# Fitting a minibinder to a bacterial J domain protein

The target is a bacterial J domain-containing protein, and the sequence used here may be just one of its domains. The binding site is a mostly helical surface, where a nonpolar strip of leucine, alanine and isoleucine runs between charged side chains.

Target sequence: MASAPIDPLEINALARIMDELDYYQLLNLVPGASTAEVRKAFHASSRDFHPDANRELESPLREQCGRISKRITEAYCVLRDARRRKAYDTKLADSNSLRIQLAEARNSHDEQRRTERSGATAQGRQFHGKAESDLKAGNLAGAIQNIQMALTFEGGNTGFKAMLEELRERQKAES

Starting minibinder, 64 residues: HYLEVILDKLQEAVEQGDRRQIDIFLALIFRAMRAVRRNHPGAEEYLEKIEKRLRKIIKMIEKL

The predicted pose of the binder on its target:
Amino acid sequence: MASAPIDPLEINALARIMDELDYYQLLNLVPGASTAEVRKAFHASSRDFHPDANRELESPLREQCGRISKRITEAYCVLRDARRRKAYDTKLADSNSLRIQLAEARNSHDEQRRTERSGATAQGRQFHGKAESDLKAGNLAGAIQNIQMALTFEGGNTGFKAMLEELRERQKAES
Amino acid sequence: HYLEVILDKLQEAVEQGDRRQIDIFLALIFRAMRAVRRNHPGAEEYLEKIEKRLRKIIKMIEKL
């Protein structure tokens, strides 16, 4: 029902760097976002920074919300219109280091997620599979041993580490 | 795991003292968490873990 107010840390951080963000970044979108995605992002951001949602904030923060809201509206006005978006995208074709950093983070996340789920090595995948089999059989101790073995082959696998931590917490709860 | 990548970048920025990068990834992590909460109602337990990590990083930022 009522949204939580925006954290002052977010308001101040965004206000300091919003002039360096492109319109897609301001709306938390990637280039190529559909008109429907742009409209949805604009409505969500407008509600987040609306004066009514933030009326309890101190005056400097309310002023920053107003500045942020104006930039979000500017982004929407350009990105909703096909002709203005095309002109904007042409200018944006120049390199933008922040956009590059975010694209790299997304690509790395997709690749890492696939490797983290089941393993990057044959041995890691084998022991992960045994751990899953143990869990289906209700053998929590065996599952822990097998995921620990998977970690000896892939010590940096964050998915295996998270699985091990979850299983150990479950083991504690059962004891 | 997109939220964890953002947190890694934020932590790197804090370790380097790069205030511009700190602001960028701070703004991004809050917005990304809100989007996940809105779109994935079953993710609350995961978001709690992310929030705990974020609070630790914020304490490090306060010491800069």

All structures and outcomes here are computer predictions, not measurements.

The binder has three helices, and the second makes most of the contacts. Its Ile24, Leu26, Ala27 and Phe30 lie along the target's Leu9, Ala13, Leu14 and Ile17. Salt bridges flank them: binder Arg20 pairs with target Glu20, Asp23 with Arg16, Arg34 with Glu10 and Asp48, and Arg38 with Asp48. Substitutions are always in the binder, and each trial is built on and compared with the best design so far.

## Along the second helix

Trial 1 examines Q21D. Predicted binding is essentially unaffected. Binder Gln21 only grazes target Gln101, and aspartate does the same, though the binder moves a little. The position seems too peripheral for a new charge to matter.

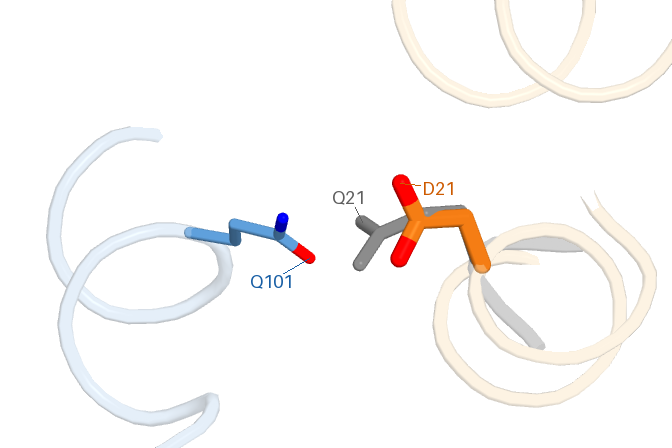
Q21D near target Gln101, with the old side chain in gray, the new one in orange and target residues in blue. These views use one predicted model apiece and draw its polar contacts as dashes; the description keeps to bonds found in a majority of the models.

With Y2I+Q21A+R31M in trial 2, predicted affinity decreases. Binder Arg31 lies against target Leu26 and hydrogen-bonds to its backbone. Methionine cannot donate that bond and leans on target Leu14 instead. Ile2 finds target Leu102, Ala21 loses its faint contact, and as the binder shifts, Ala27 replaces Asp23 against target Ile17. The lost hydrogen bond is a plausible cause, but it is not tested alone.

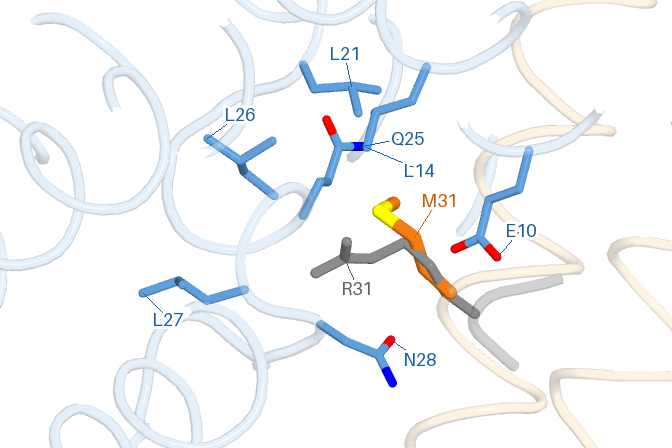
R31M with target Glu10, Leu14, Leu21 and Gln25 through Asn28.

Once D23L+R38N is in the sequence, in trial 3, predicted affinity is far lower. The variant cannot be placed on the target with confidence, so its contacts are unknown. Leucine and asparagine are uncharged, which rules out the original salt bridges to target Arg16 and Asp48. Either loss could contribute.

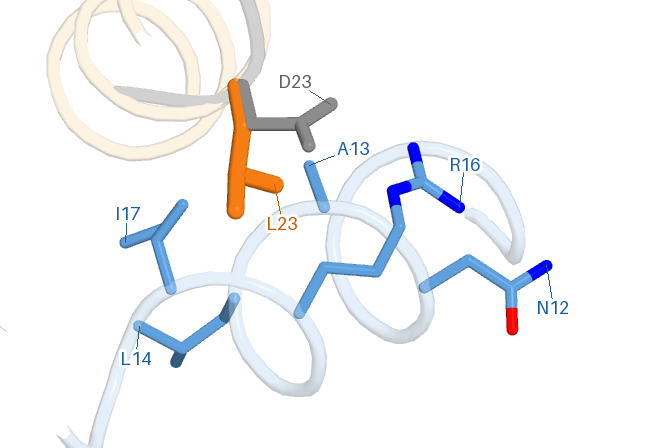
D23L overlaid on the earlier design's pose, with target Asn12, Ala13, Leu14, Arg16 and Ile17.

For trial 4, F25D+N39S, the computed verdict is neutral for binding. Binder Phe25 brushes target Leu102, and Asn39 brushes target Lys40. Both replacements lose touch and the binder resettles, suggesting that those contacts contribute little.

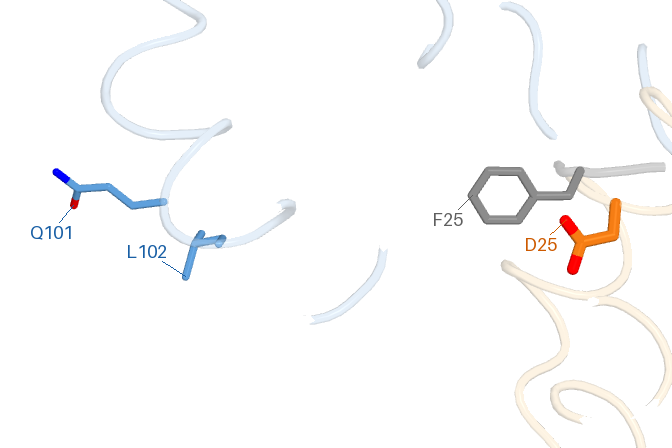
F25D near target Gln101 and Leu102.

L26F, in trial 5, is predicted to be affinity-reducing. Binder Leu26 rests on target Ala13, whereas the phenylalanine variant has no reliable placement. A rigid aromatic ring may fit this spot less well than leucine does.

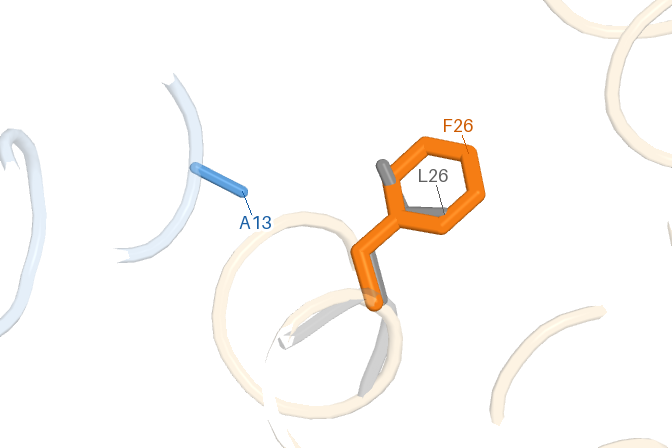
L26F overlaid on the earlier design's pose, beside target Ala13.

## The binder's N-terminal end

In trial 6, Y2E has no expected effect on affinity. Glutamate skims target Arg106 just as tyrosine does. Nearby, binder Glu4 gains a salt bridge with target Arg113, but to no evident benefit. The starting sequence is still the best design so far.

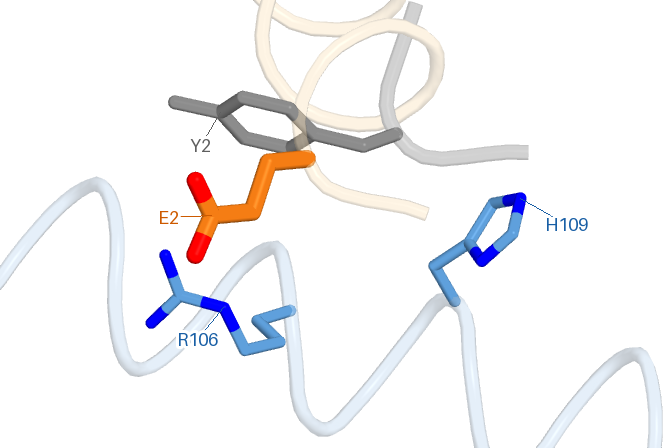
Y2E near target Arg106 and His109.

Trial 7 examines V5S+F25W. Predicted binding is enhanced, and both substitutions carry forward. Binder Val5 sits against target Ala105 and His109, contacts that the small, polar serine gives up. Trp25 also has no lasting partner, where phenylalanine brushed target Leu102. The contacts do not explain the gain.

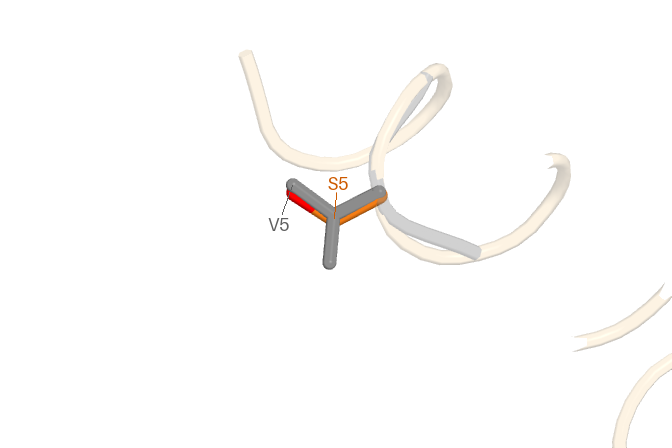
V5S, with the old binder overlaid on the new pose and no target residue close enough to draw.

With H1S in trial 8, predicted affinity increases, so Ser1 stays. By now the binder's first residue is out of regular contact with the target, whether histidine or serine. The only new feature is binder Arg19 approaching the like-charged target Arg16, which offers no explanation for an improvement.

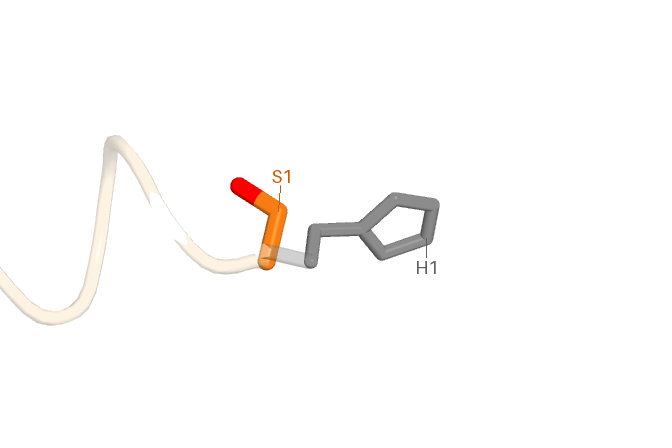
H1S, with no target residue close enough to draw.

## The nonpolar strip and its borders

Once I24Y+A27V is in place, in trial 9, predicted affinity is higher, and the pair joins the best design so far. Binder Ile24 touches target Ile17, while the longer tyrosine reaches Leu21 as well. Val27 keeps alanine's partners, target Ala13 and Leu14, but brings two more methyl groups. The binder adjusts, and Asp23 loses its close packing with target Arg16 while keeping the salt bridge. Fuller coverage of the nonpolar strip probably helps, though neither substitution can be credited alone.

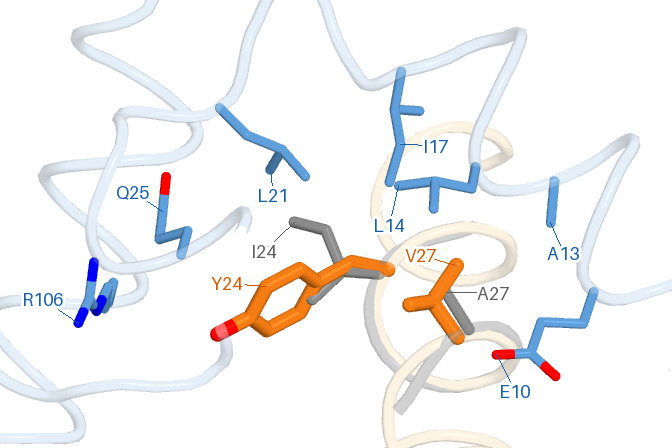
I24Y+A27V, with the old binder overlaid on the new pose, among target residues including Ala13, Leu14, Ile17 and Leu21.

For trial 10, D23I, the computed verdict is strongly destabilizing for binding. Binder Asp23 lies against target Ala13 and Ile17 while pairing with Arg16. Isoleucine cannot form that salt bridge, and the binder adopts a different pose, with Ile23 against target Ile17 and Leu21. This single substitution echoes trial 3 and suggests that aspartate helps hold the helix in register, a job that nonpolar contact cannot replace.

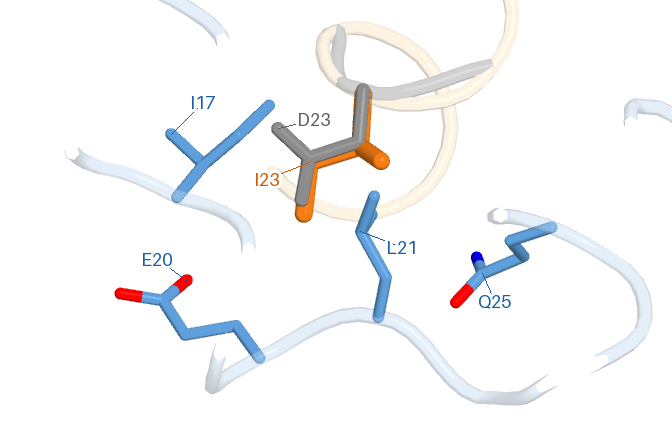
D23I, with the old binder overlaid on the new pose, near target Ile17, Glu20, Leu21 and Gln25.

L26Y, in trial 11, is predicted to be affinity-reducing. Tyrosine meets target Ala13 just as leucine does, so the contacts alone do not explain the drop. Together with L26F, the result suggests that aromatic rings suit this position poorly.

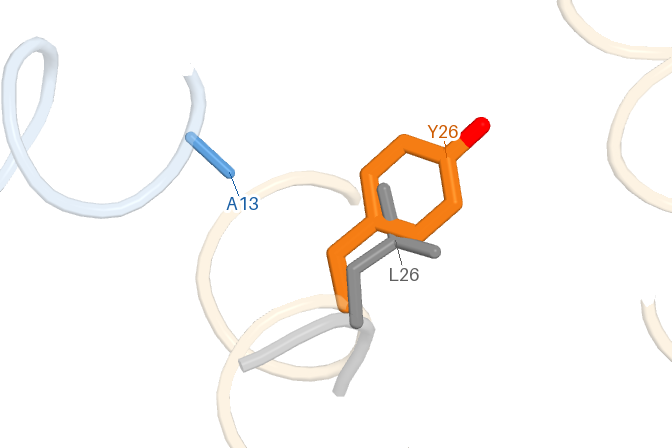
L26Y beside target Ala13.

In trial 12, R20M+F30M has no expected net effect on affinity. Binder Met20 trades arginine's salt bridge with target Glu20 for packing against Glu20 and Leu98. Phe30 spans target Asp7, Leu9 and Glu10, of which methionine keeps only Glu10. Meanwhile, binder Tyr2 settles against target His109 and Arg113. Gains and losses may cancel, and the variant is not kept.

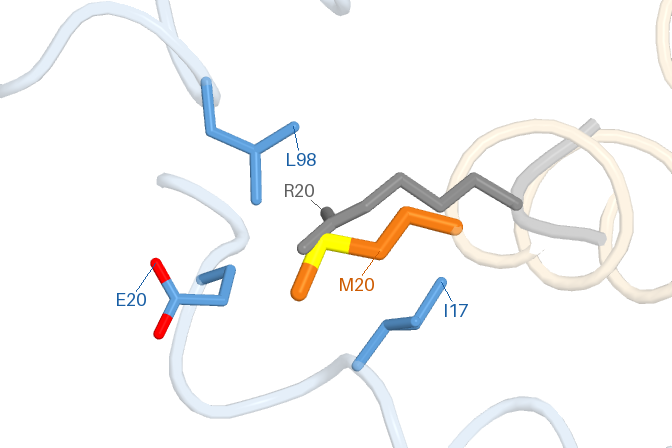
R20M with target Ile17, Glu20 and Leu98.

Trial 13 examines F30Y+I58V. Predicted binding is about the same, so neither is adopted. Despite a shift in placement, binder Tyr30 covers target Asp7, Leu9 and Glu10 as phenylalanine does, and Val58, on the third helix, still reaches target Leu9. These conservative swaps appear to preserve the fit.

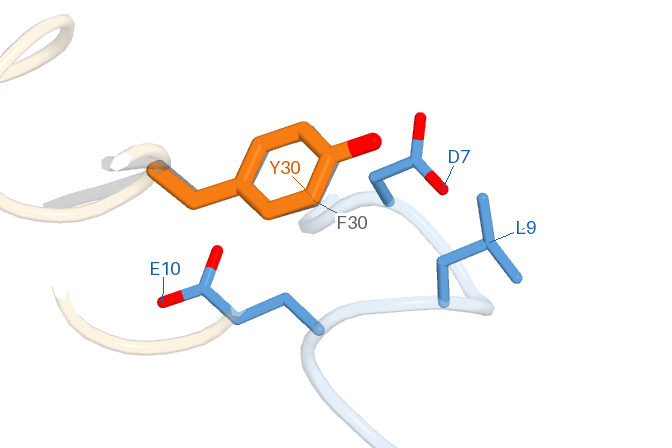
F30Y over target Asp7, Leu9 and Glu10.

## The rim and the center

With Y2M+L28Q+H40I in trial 14, predicted affinity increases, and all three carry forward. Binder positions 2 and 40 have no persistent target partner before or after. Gln28 just reaches target Asn28, a polar neighbor that leucine did not touch. The binder also shifts, and Asp23 regains its close packing with target Arg16. That renewed contact might help, but the gain cannot be assigned to any one substitution.

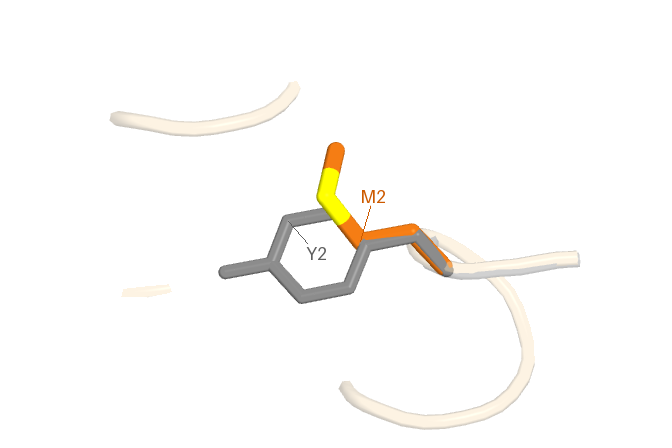
Y2M, with the old binder overlaid on the new pose and no target residue close enough to draw.

Once D23E+Q28M+R38M is introduced, in trial 15, predicted affinity is lower. Binder Glu23 retains aspartate's contacts, including the salt bridge to target Arg16, while Met28 loses the light touch on target Asn28. Met38 escapes arginine's proximity to the like-charged target Arg47 but forfeits the salt bridge with Asp48. The binder moves, and its Arg34 stops packing against Asp48 too. A weaker hold on Asp48 is a reasonable suspect, although the longer Glu23 could also matter.

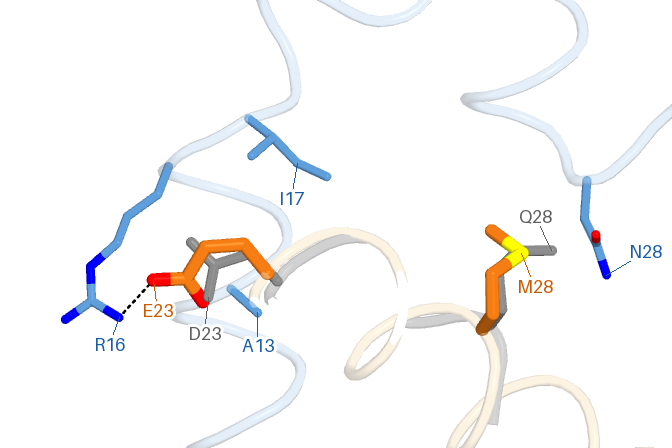
D23E and Q28M with target Ala13, Arg16, Ile17 and Asn28.

For trial 16, Q16S+W25F+F30Y, the computed verdict is neutral for binding. Binder position 16 stays away from the target, and Phe25 loses tryptophan's glancing contact with target Ala105. The binder shifts, but Tyr30 again matches phenylalanine's contacts. The best design so far is unchanged.

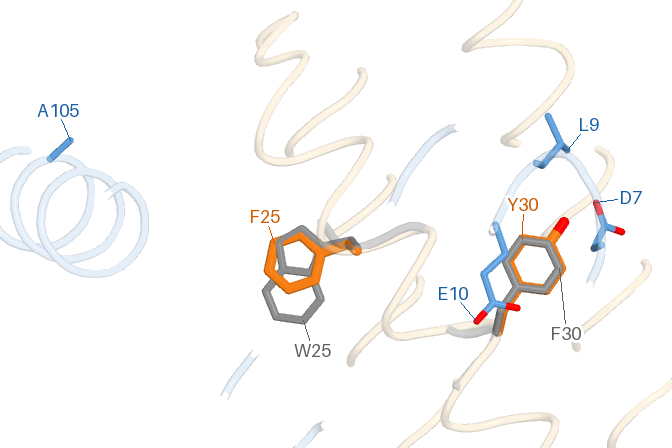
F30Y and W25F with target Asp7, Leu9, Glu10 and Ala105.

V27K, in trial 17, is predicted to be severely affinity-reducing. Binder Val27 nestles against target Ala13 and Leu14, while the lysine variant yields no trustworthy pose. The likely problem is forcing a long, charged side chain into a nonpolar spot, where it would have to shed water with little in return.

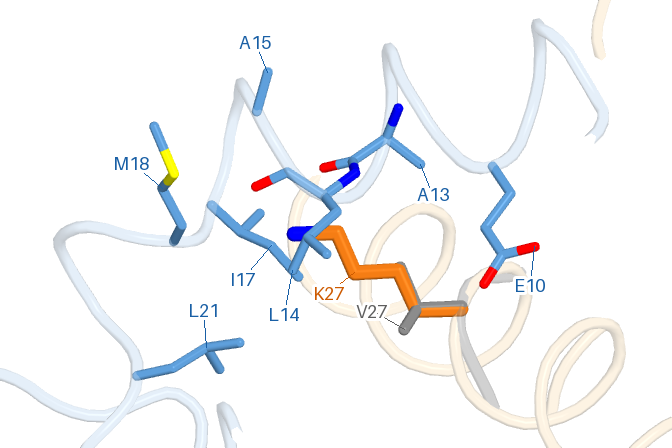
V27K overlaid on the earlier design's pose, among target residues including Glu10, Ala13, Leu14 and Ile17.

## The whole interface

The best design overall comes from trial 14 and carries H1S+Y2M+V5S+I24Y+F25W+A27V+L28Q+H40I. Its predicted binding is far better than the starting design's, and its interface is modelled with confidence.

Final sequence: SMLESILDKLQEAVEQGDRRQIDYWLVQIFRAMRAVRRNIPGAEEYLEKIEKRLRKIIKMIEKL

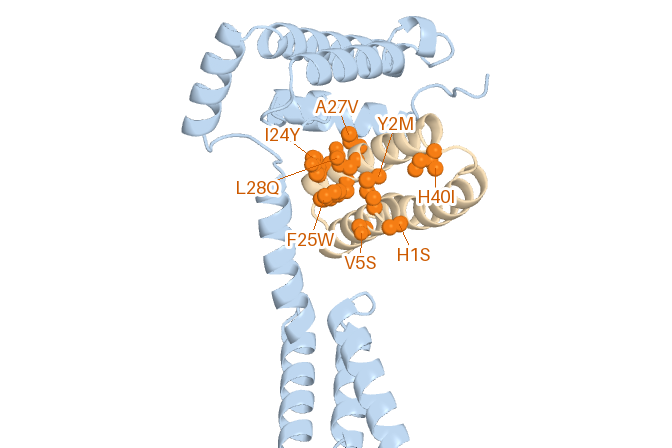
The final complex, with the target in pale blue, the binder in pale orange and side chains that differ from the start as orange spheres.

The predictions favor a helix that covers this target's nonpolar strip with well-fitted side chains. On the binder, that means Tyr24 against target Ile17, Leu21 and Ile100, a compact nonpolar residue such as Val27 against Ala13 and Leu14, and leucine at 26 against Ala13. Position 30 accommodates phenylalanine or tyrosine over target Asp7, Leu9 and Glu10, while isoleucine or valine at 58 also meets Leu9.

Around the strip, the predictions favor matched polar partners, most clearly binder Asp23 opposite target Arg16. Binder Arg31 hydrogen-bonds to the backbone of target Gln25 and Leu26, Arg34 pairs with Glu10 and Asp48, and Arg38 also pairs with Asp48. These arginines look worth keeping, though Arg31 and Arg38 are only changed in combinations and Arg34 is never varied. The salt bridge from binder Arg20 to target Glu20 appears more negotiable.

The substitutions to avoid, by these predictions, are a nonpolar residue at binder position 23, an aromatic ring at 26 and lysine at 27.